# Fitting an antibody to a strand and loop of a lipoyl-binding domain

An aspartate sits on one strand of our target, offering a binder both a charged side chain and a backbone to pair with. The target is a lipoyl-binding domain-containing protein from Pirellulaceae, possibly just one domain of it, and the binder is an antibody Fv. All structures and binding effects here come from computation rather than experiment.

Target sequence: MPHVPLLLADLDLGDIPVLACSWLADQGSRVVEGDRLLEVVAGEVSVDLAAPASGRLVQRCVGPEEPLAIGQVLAVILTGDELS

Starting antibody: VH: EVQLQESGPSLVKPSQTLSLTCSVTGDSVTSNRLSWIRKFPGNKLEYMGYINPSQALVYHPSLKSRISITRDTSKNQYYLQLNSVTTEDTATYYCASDNSFVWGAGTTVTVSS VL: DIVLTQSPATLSVTPGDSVSLSCRASQSVDNKLHWYQQKSHESPRLLIKYATTRGSGIPSRFSGSGSGTDFTLSINSVETEDFGMYFCQQSYKAISTFGGGTKLEIK

That aspartate is D48, and it begins with a backbone hydrogen bond to VH L57. Antibody residues always carry VH or VL and are numbered sequentially along each chain; other residues are the target's. Each variant is compared with its parent, the best design so far.

## CDR-H2 along the strand

If VH L57P were adopted, would it be worth keeping? No, predicted binding declines sharply. The leucine in CDR-H2 rests against D48 and pairs with its backbone, whereas the variant cannot be placed reliably. Proline lacks an amide hydrogen and constrains the chain, which probably spoils the pairing.

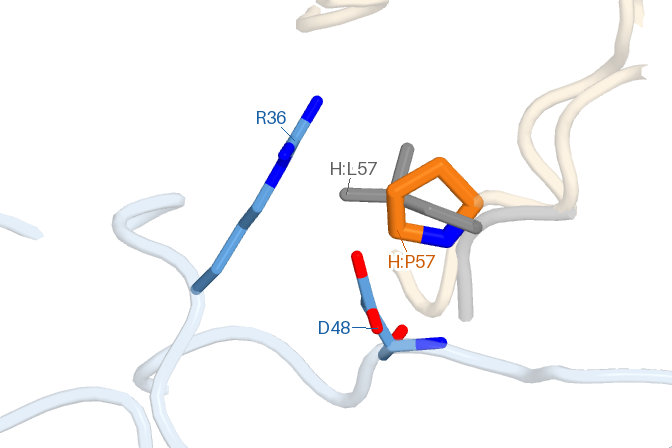
VH L57P overlaid on the parent's pose near R36 and D48, with the old side chain gray, the new one orange and target residues blue. The close-ups each come from a single predicted structure, whose polar contacts are dashed; the text goes by what most predictions agree on, which may be fewer bonds.

Up, down, or flat: binding after VH S54A and VH A56R? Down, in the prediction. Originally VH S54 grazes A9, and VH A56 brushes L11, V47, D48 and L49. The variant docks differently, with its new alanine near S22 and its arginine against C21 and V41, salt-bridged to E39. The arginine may be too large for the original niche.

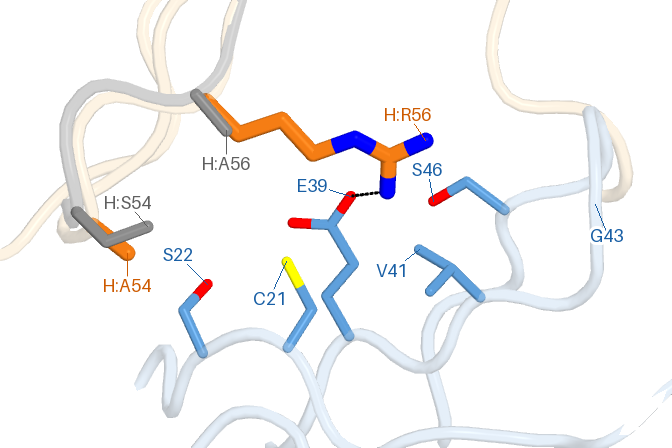
VH A56R and VH S54A near C21, S22, E39 and V41, with the parent overlaid on the new pose.

Is VH Y50W with VH L57T enhancing, neutral, or detrimental? Enhancing for predicted affinity, so both substitutions enter the parent. The tryptophan skims L11 and L13, where tyrosine reaches only L13, and the threonine keeps the D48 backbone bond without leucine's packing. VH R33 gains a hydrogen bond to the L11 backbone, while VH Y59 and VH I67 each lose a contact with R36. Neither substitution can take sole credit.

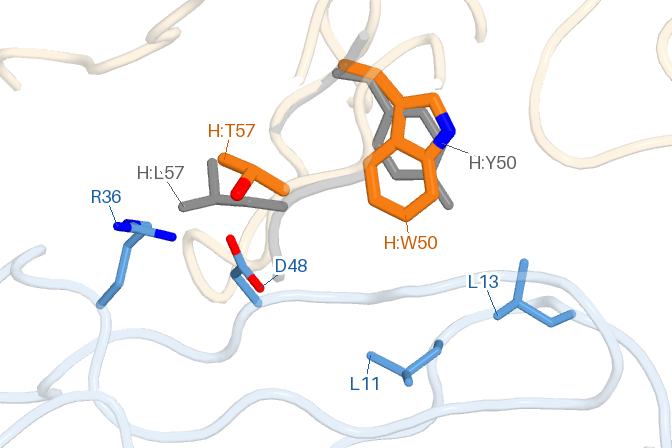
VH L57T and VH Y50W with L11, L13, R36 and D48.

## CDR-L3 and the target loop

Suppose someone swaps in VH N52L and VL A94G. Is that an upgrade? Yes, a predicted upgrade, and both carry forward. Leucine settles against L11, which asparagine only grazes. In CDR-L3, glycine trades alanine's V45 contact for a backbone hydrogen bond with L13.

The pose shifts: VH R33 gains a salt bridge to D12 and VH W50 leans on L13, while hydrogen bonds to L11 and S46 and the contact between VH V58 and V45 disappear. Both nonpolar burial and glycine's flexibility could contribute.

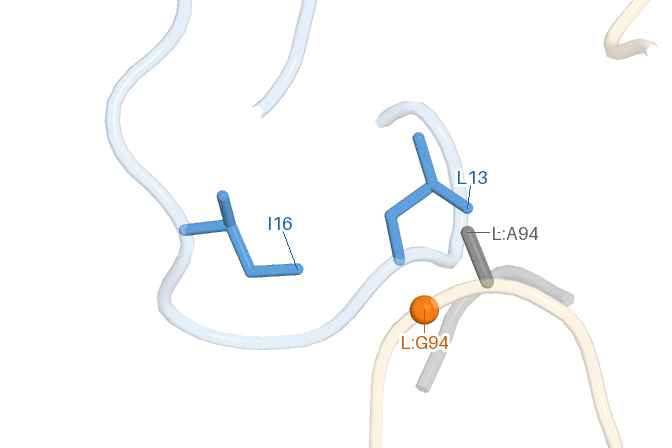
VL A94G near L13 and I16, with the parent overlaid on the new pose.

Should VH S54R with VL K93R be considered a downgrade? No, it is essentially a lateral move in predicted binding, and the parent stays. VH R54 gives up serine's faint touch on A50. VL R93 keeps the I16 contact and adds a salt bridge to D15, but VH R33 loses its bridge to D12, perhaps cancelling the gain.

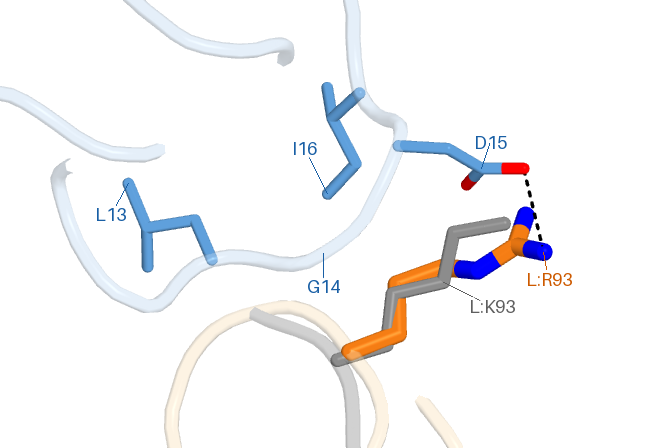
VL K93R beside L13, G14, D15 and I16.

Is the variant with VH L52F and VH V58I a weaker or stronger partner? Weaker, the prediction suggests. Phenylalanine still meets L11, isoleucine still meets L13 and V47, and VH Q55 gains contact with G34. The larger side chains may fit less comfortably, but the contacts do not explain the decline.

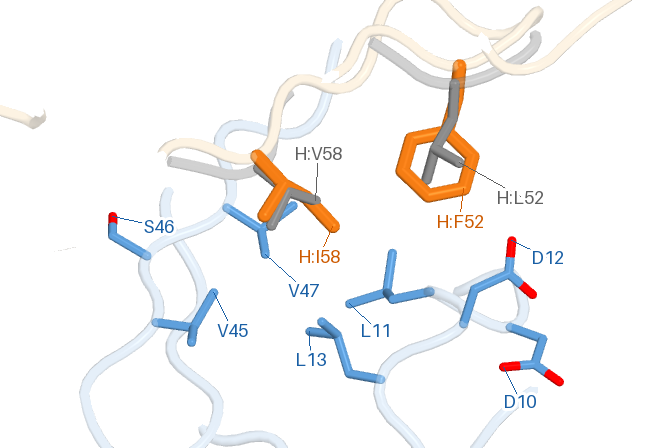
VH V58I and VH L52F among target residues including L11, L13 and V47.

Would VH W50Y be worth keeping? Not especially; computed binding barely changes, and tryptophan stays. Its ring lies against D12 and L13, whereas tyrosine hydrogen-bonds to the backbones of L11 and D12. The loop seems to accept either arrangement, hinting that the earlier gain owes more to VH L57T, although the background now differs.

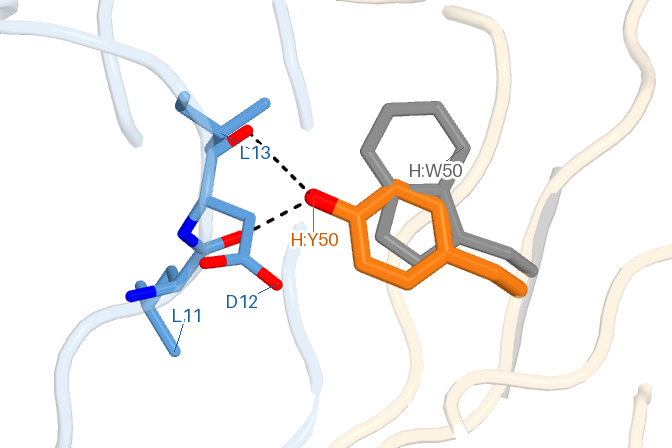
VH W50Y with L11, D12 and L13.

Does binding go up, down, or stay flat when VH W50Y comes with VH N99S? It is predicted to stay flat, so neither is kept. Tyrosine again swaps the L13 contact for bonds to the loop backbone, this time also resting on D12. VH position 99, in CDR-H3, makes no lasting target contact with either side chain.

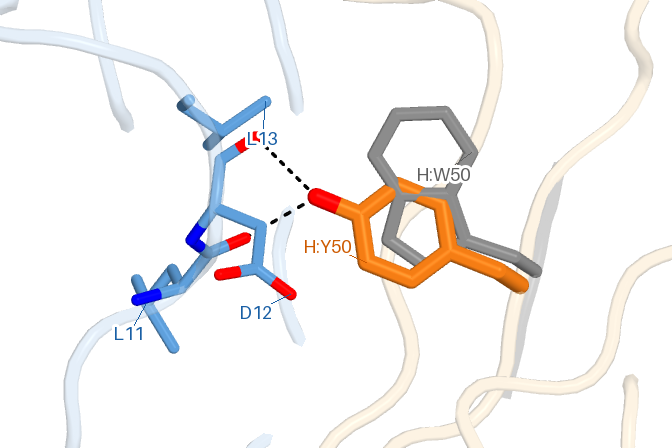
VH W50Y beside target residues L11 to L13.

## Around the rim of the site

How should we classify VH Q55M with VL K93D? As detrimental to modelled affinity. Methionine presses against E33 and G34, which glutamine only brushes, and VL D93 retains the I16 contact. However, the salt bridge between VH R33 and D12 is lost. An aspartate may be unwelcome beside a loop carrying D12 and D15, though its effect is not isolated.

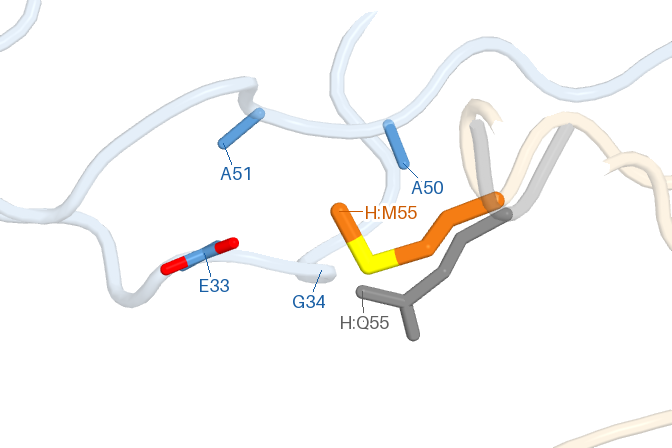
VH Q55M with E33, G34, A50 and A51.

Would swapping in VH S54G be an upgrade? No, the prediction is more of a wash, and serine stays. It only grazes A50, and glycine has no consistent contact, so there is apparently little to lose here.

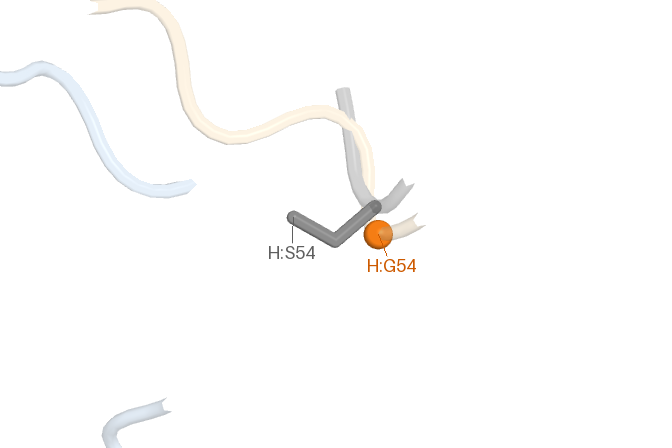
VH S54G, with no target residue close enough to draw.

## Facing L11, D12 and L13

Is VH R33K with VL G94P a downgrade from the parent? Yes, a predicted downgrade. In CDR-H1, lysine preserves the D12 salt bridge but not arginine's packing. Proline touches L13 and V45 but forfeits the L13 backbone bond, and VH Y59 loses its backbone bond with S46. Other contacts rearrange, including a new hydrogen bond from VH K64 to S46, but these may not repay the lost backbone pairing.

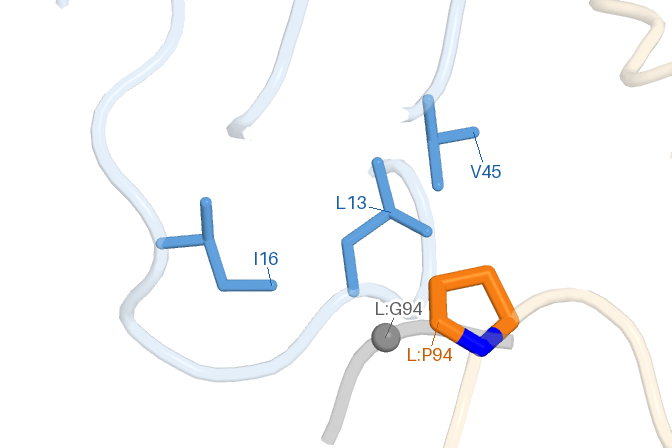
VL G94P with L13, I16 and V45.

Do VH R33I and VL G94S make a weaker or stronger partner? Much weaker, by prediction, with no dependable pose. Isoleucine cannot reproduce arginine's salt bridge to D12, and serine might disturb the geometry that lets glycine bond with L13. Either or both could be responsible.

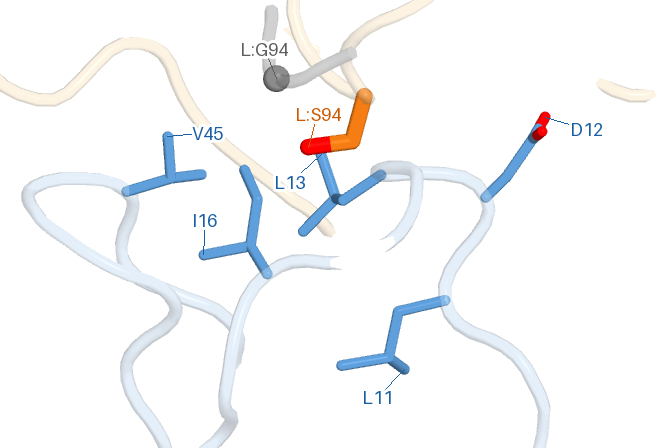
VL G94S overlaid on the parent's pose near L11, D12, L13, I16 and V45.

If VH L52V were adopted, would it earn its place? No, predicted binding declines. Leucine lies against L11, while valine makes no stable target contact. Both are nonpolar, so this single substitution suggests that reach matters.

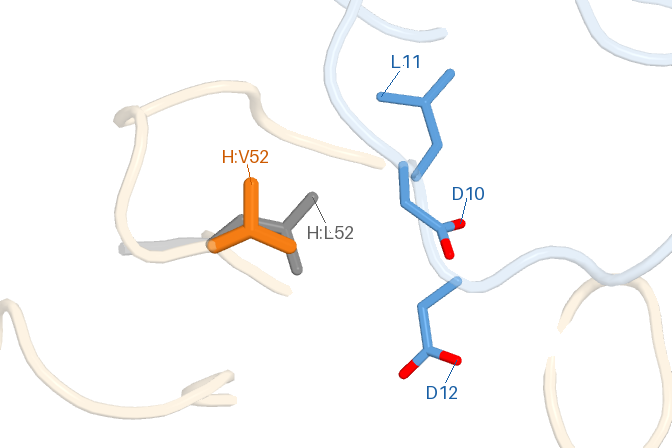
VH L52V near D10, L11 and D12.

## The strand from V45 to A50

Up, down, or flat after VH T57L and VL I95P? Computed binding goes down. The D48 backbone bond survives, and proline adds E44 to isoleucine's V45 contact. Among other shifts, VH R33 and VH K64 lose their packing against D12 and S46 respectively, and VL D1 comes close to E44. Repulsion between those two acids may contribute, but the substitutions cannot be judged separately.

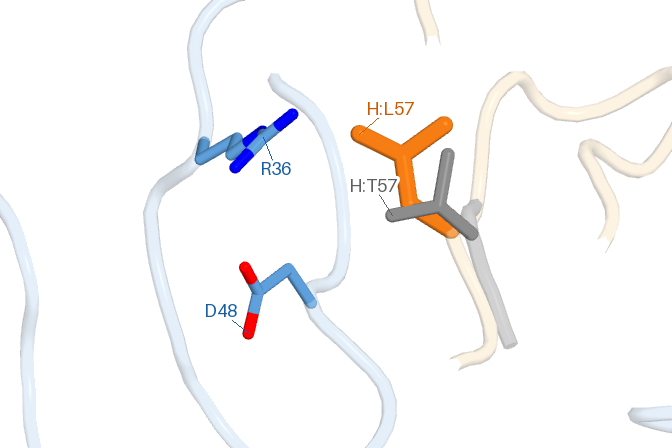
VH T57L with R36 and D48.

Is VH V58D enhancing, neutral, or detrimental? Strongly detrimental to predicted affinity. Valine nestles against L13 and V47, linking loop and strand, and the variant yields no trustworthy pose. Burying a charge between those nonpolar side chains is probably too costly.

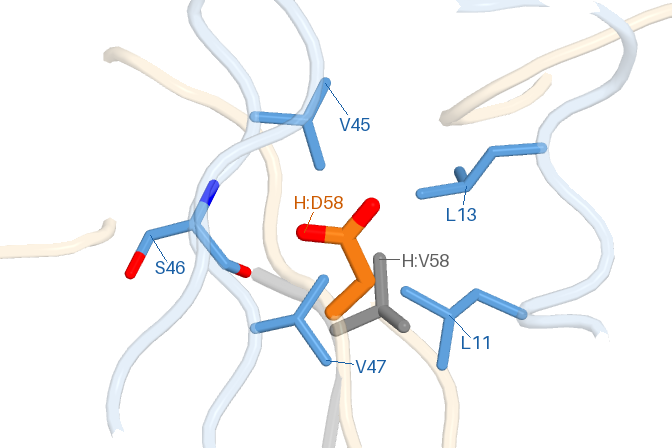
VH V58D overlaid on the parent's pose near L11, L13, V45, S46 and V47.

Suppose we swap in VH T57M. Is that an upgrade? Yes, predicted binding improves, and this becomes the parent. Methionine keeps threonine's backbone bond with D48 and adds packing against R36 and D48. Its flexible, unbranched chain may lie along them more easily than branched threonine or leucine can.

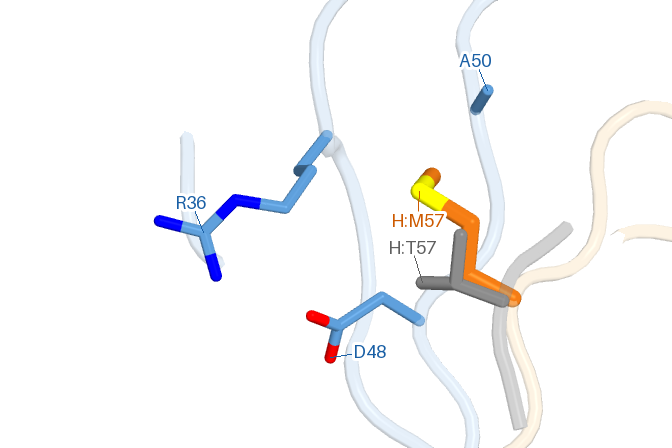
VH T57M with R36, D48 and A50.

Should VH A56S count as a downgrade? Yes, in the prediction it does. Alanine lightly touches L11, V47, D48 and L49, while serine sits more firmly against L49. These surroundings are largely nonpolar, so the hydroxyl may shed water without gaining a hydrogen bond in return.

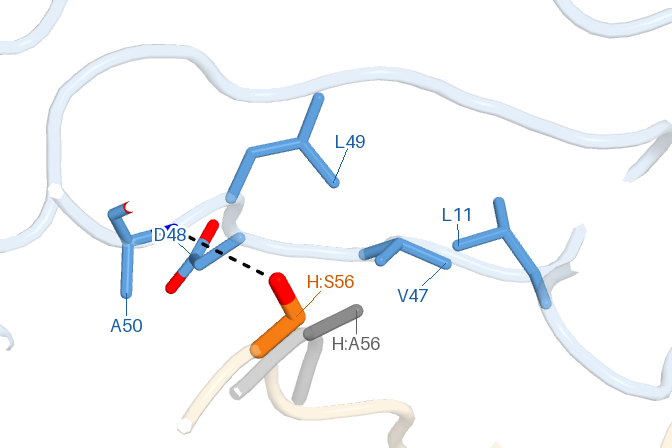
VH A56S among L11, V47, D48, L49 and A50.

Is the VH S54R variant a weaker or stronger partner? Apparently neither, as computed, so the parent stays. Arginine rests against A9, which serine only skims, and VH Q55 gains a backbone bond with A50. These extra contacts do not explain the unchanged result.

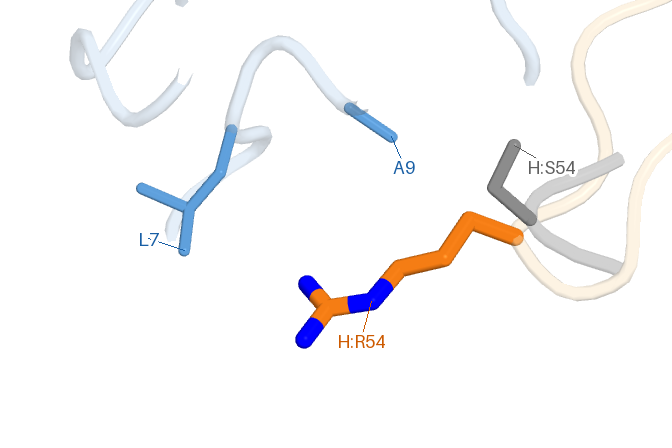
VH S54R near L7 and A9.

## The whole interface

The best design carries VH Y50W, VH N52L, VH L57M and VL A94G. It is predicted to bind far better than the starting antibody, and its interface is modelled with confidence.

Final antibody: VH: EVQLQESGPSLVKPSQTLSLTCSVTGDSVTSNRLSWIRKFPGNKLEYMGWILPSQAMVYHPSLKSRISITRDTSKNQYYLQLNSVTTEDTATYYCASDNSFVWGAGTTVTVSS VL: DIVLTQSPATLSVTPGDSVSLSCRASQSVDNKLHWYQQKSHESPRLLIKYATTRGSGIPSRFSGSGSGTDFTLSINSVETEDFGMYFCQQSYKGISTFGGGTKLEIK

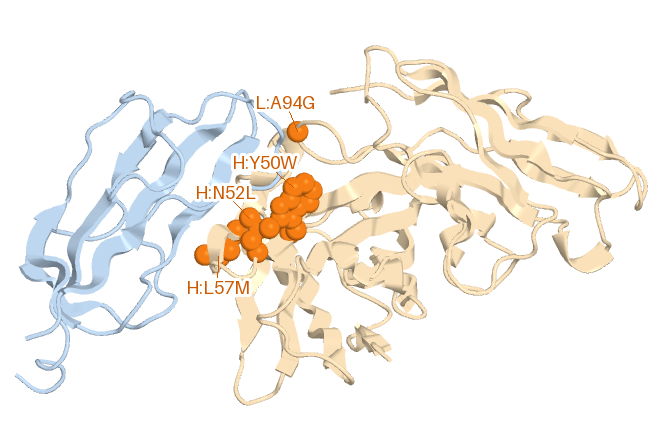
The final complex, with the target pale blue, the antibody pale orange and side chains that differ from the start as orange spheres.

The predictions favor a binder that pairs backbone to backbone with both strand and loop: VH M57 with D48, VH Y59 with S46, and VL G94 with L13. Methionine adds useful packing at the first of these, and glycine appears to suit the last.

Between them, the predictions favor well-sized nonpolar side chains: VH L52 on L11, VH V58 against L13 and V47, and a small alanine at VH 56. Either tryptophan or tyrosine serves at VH 50. Positive charges meet the acidic loop, with VH R33 at D12 and VL K93 at D15, while VH 54 tolerates serine, glycine or arginine.

The clearest things to avoid are proline at VH 57, aspartate at VH 58, serine at VH 56 and the shorter valine at VH 52. Paired substitutions also argue, less directly, against replacing VH R33 or VL G94, making VL 93 acidic, or crowding the nonpolar center.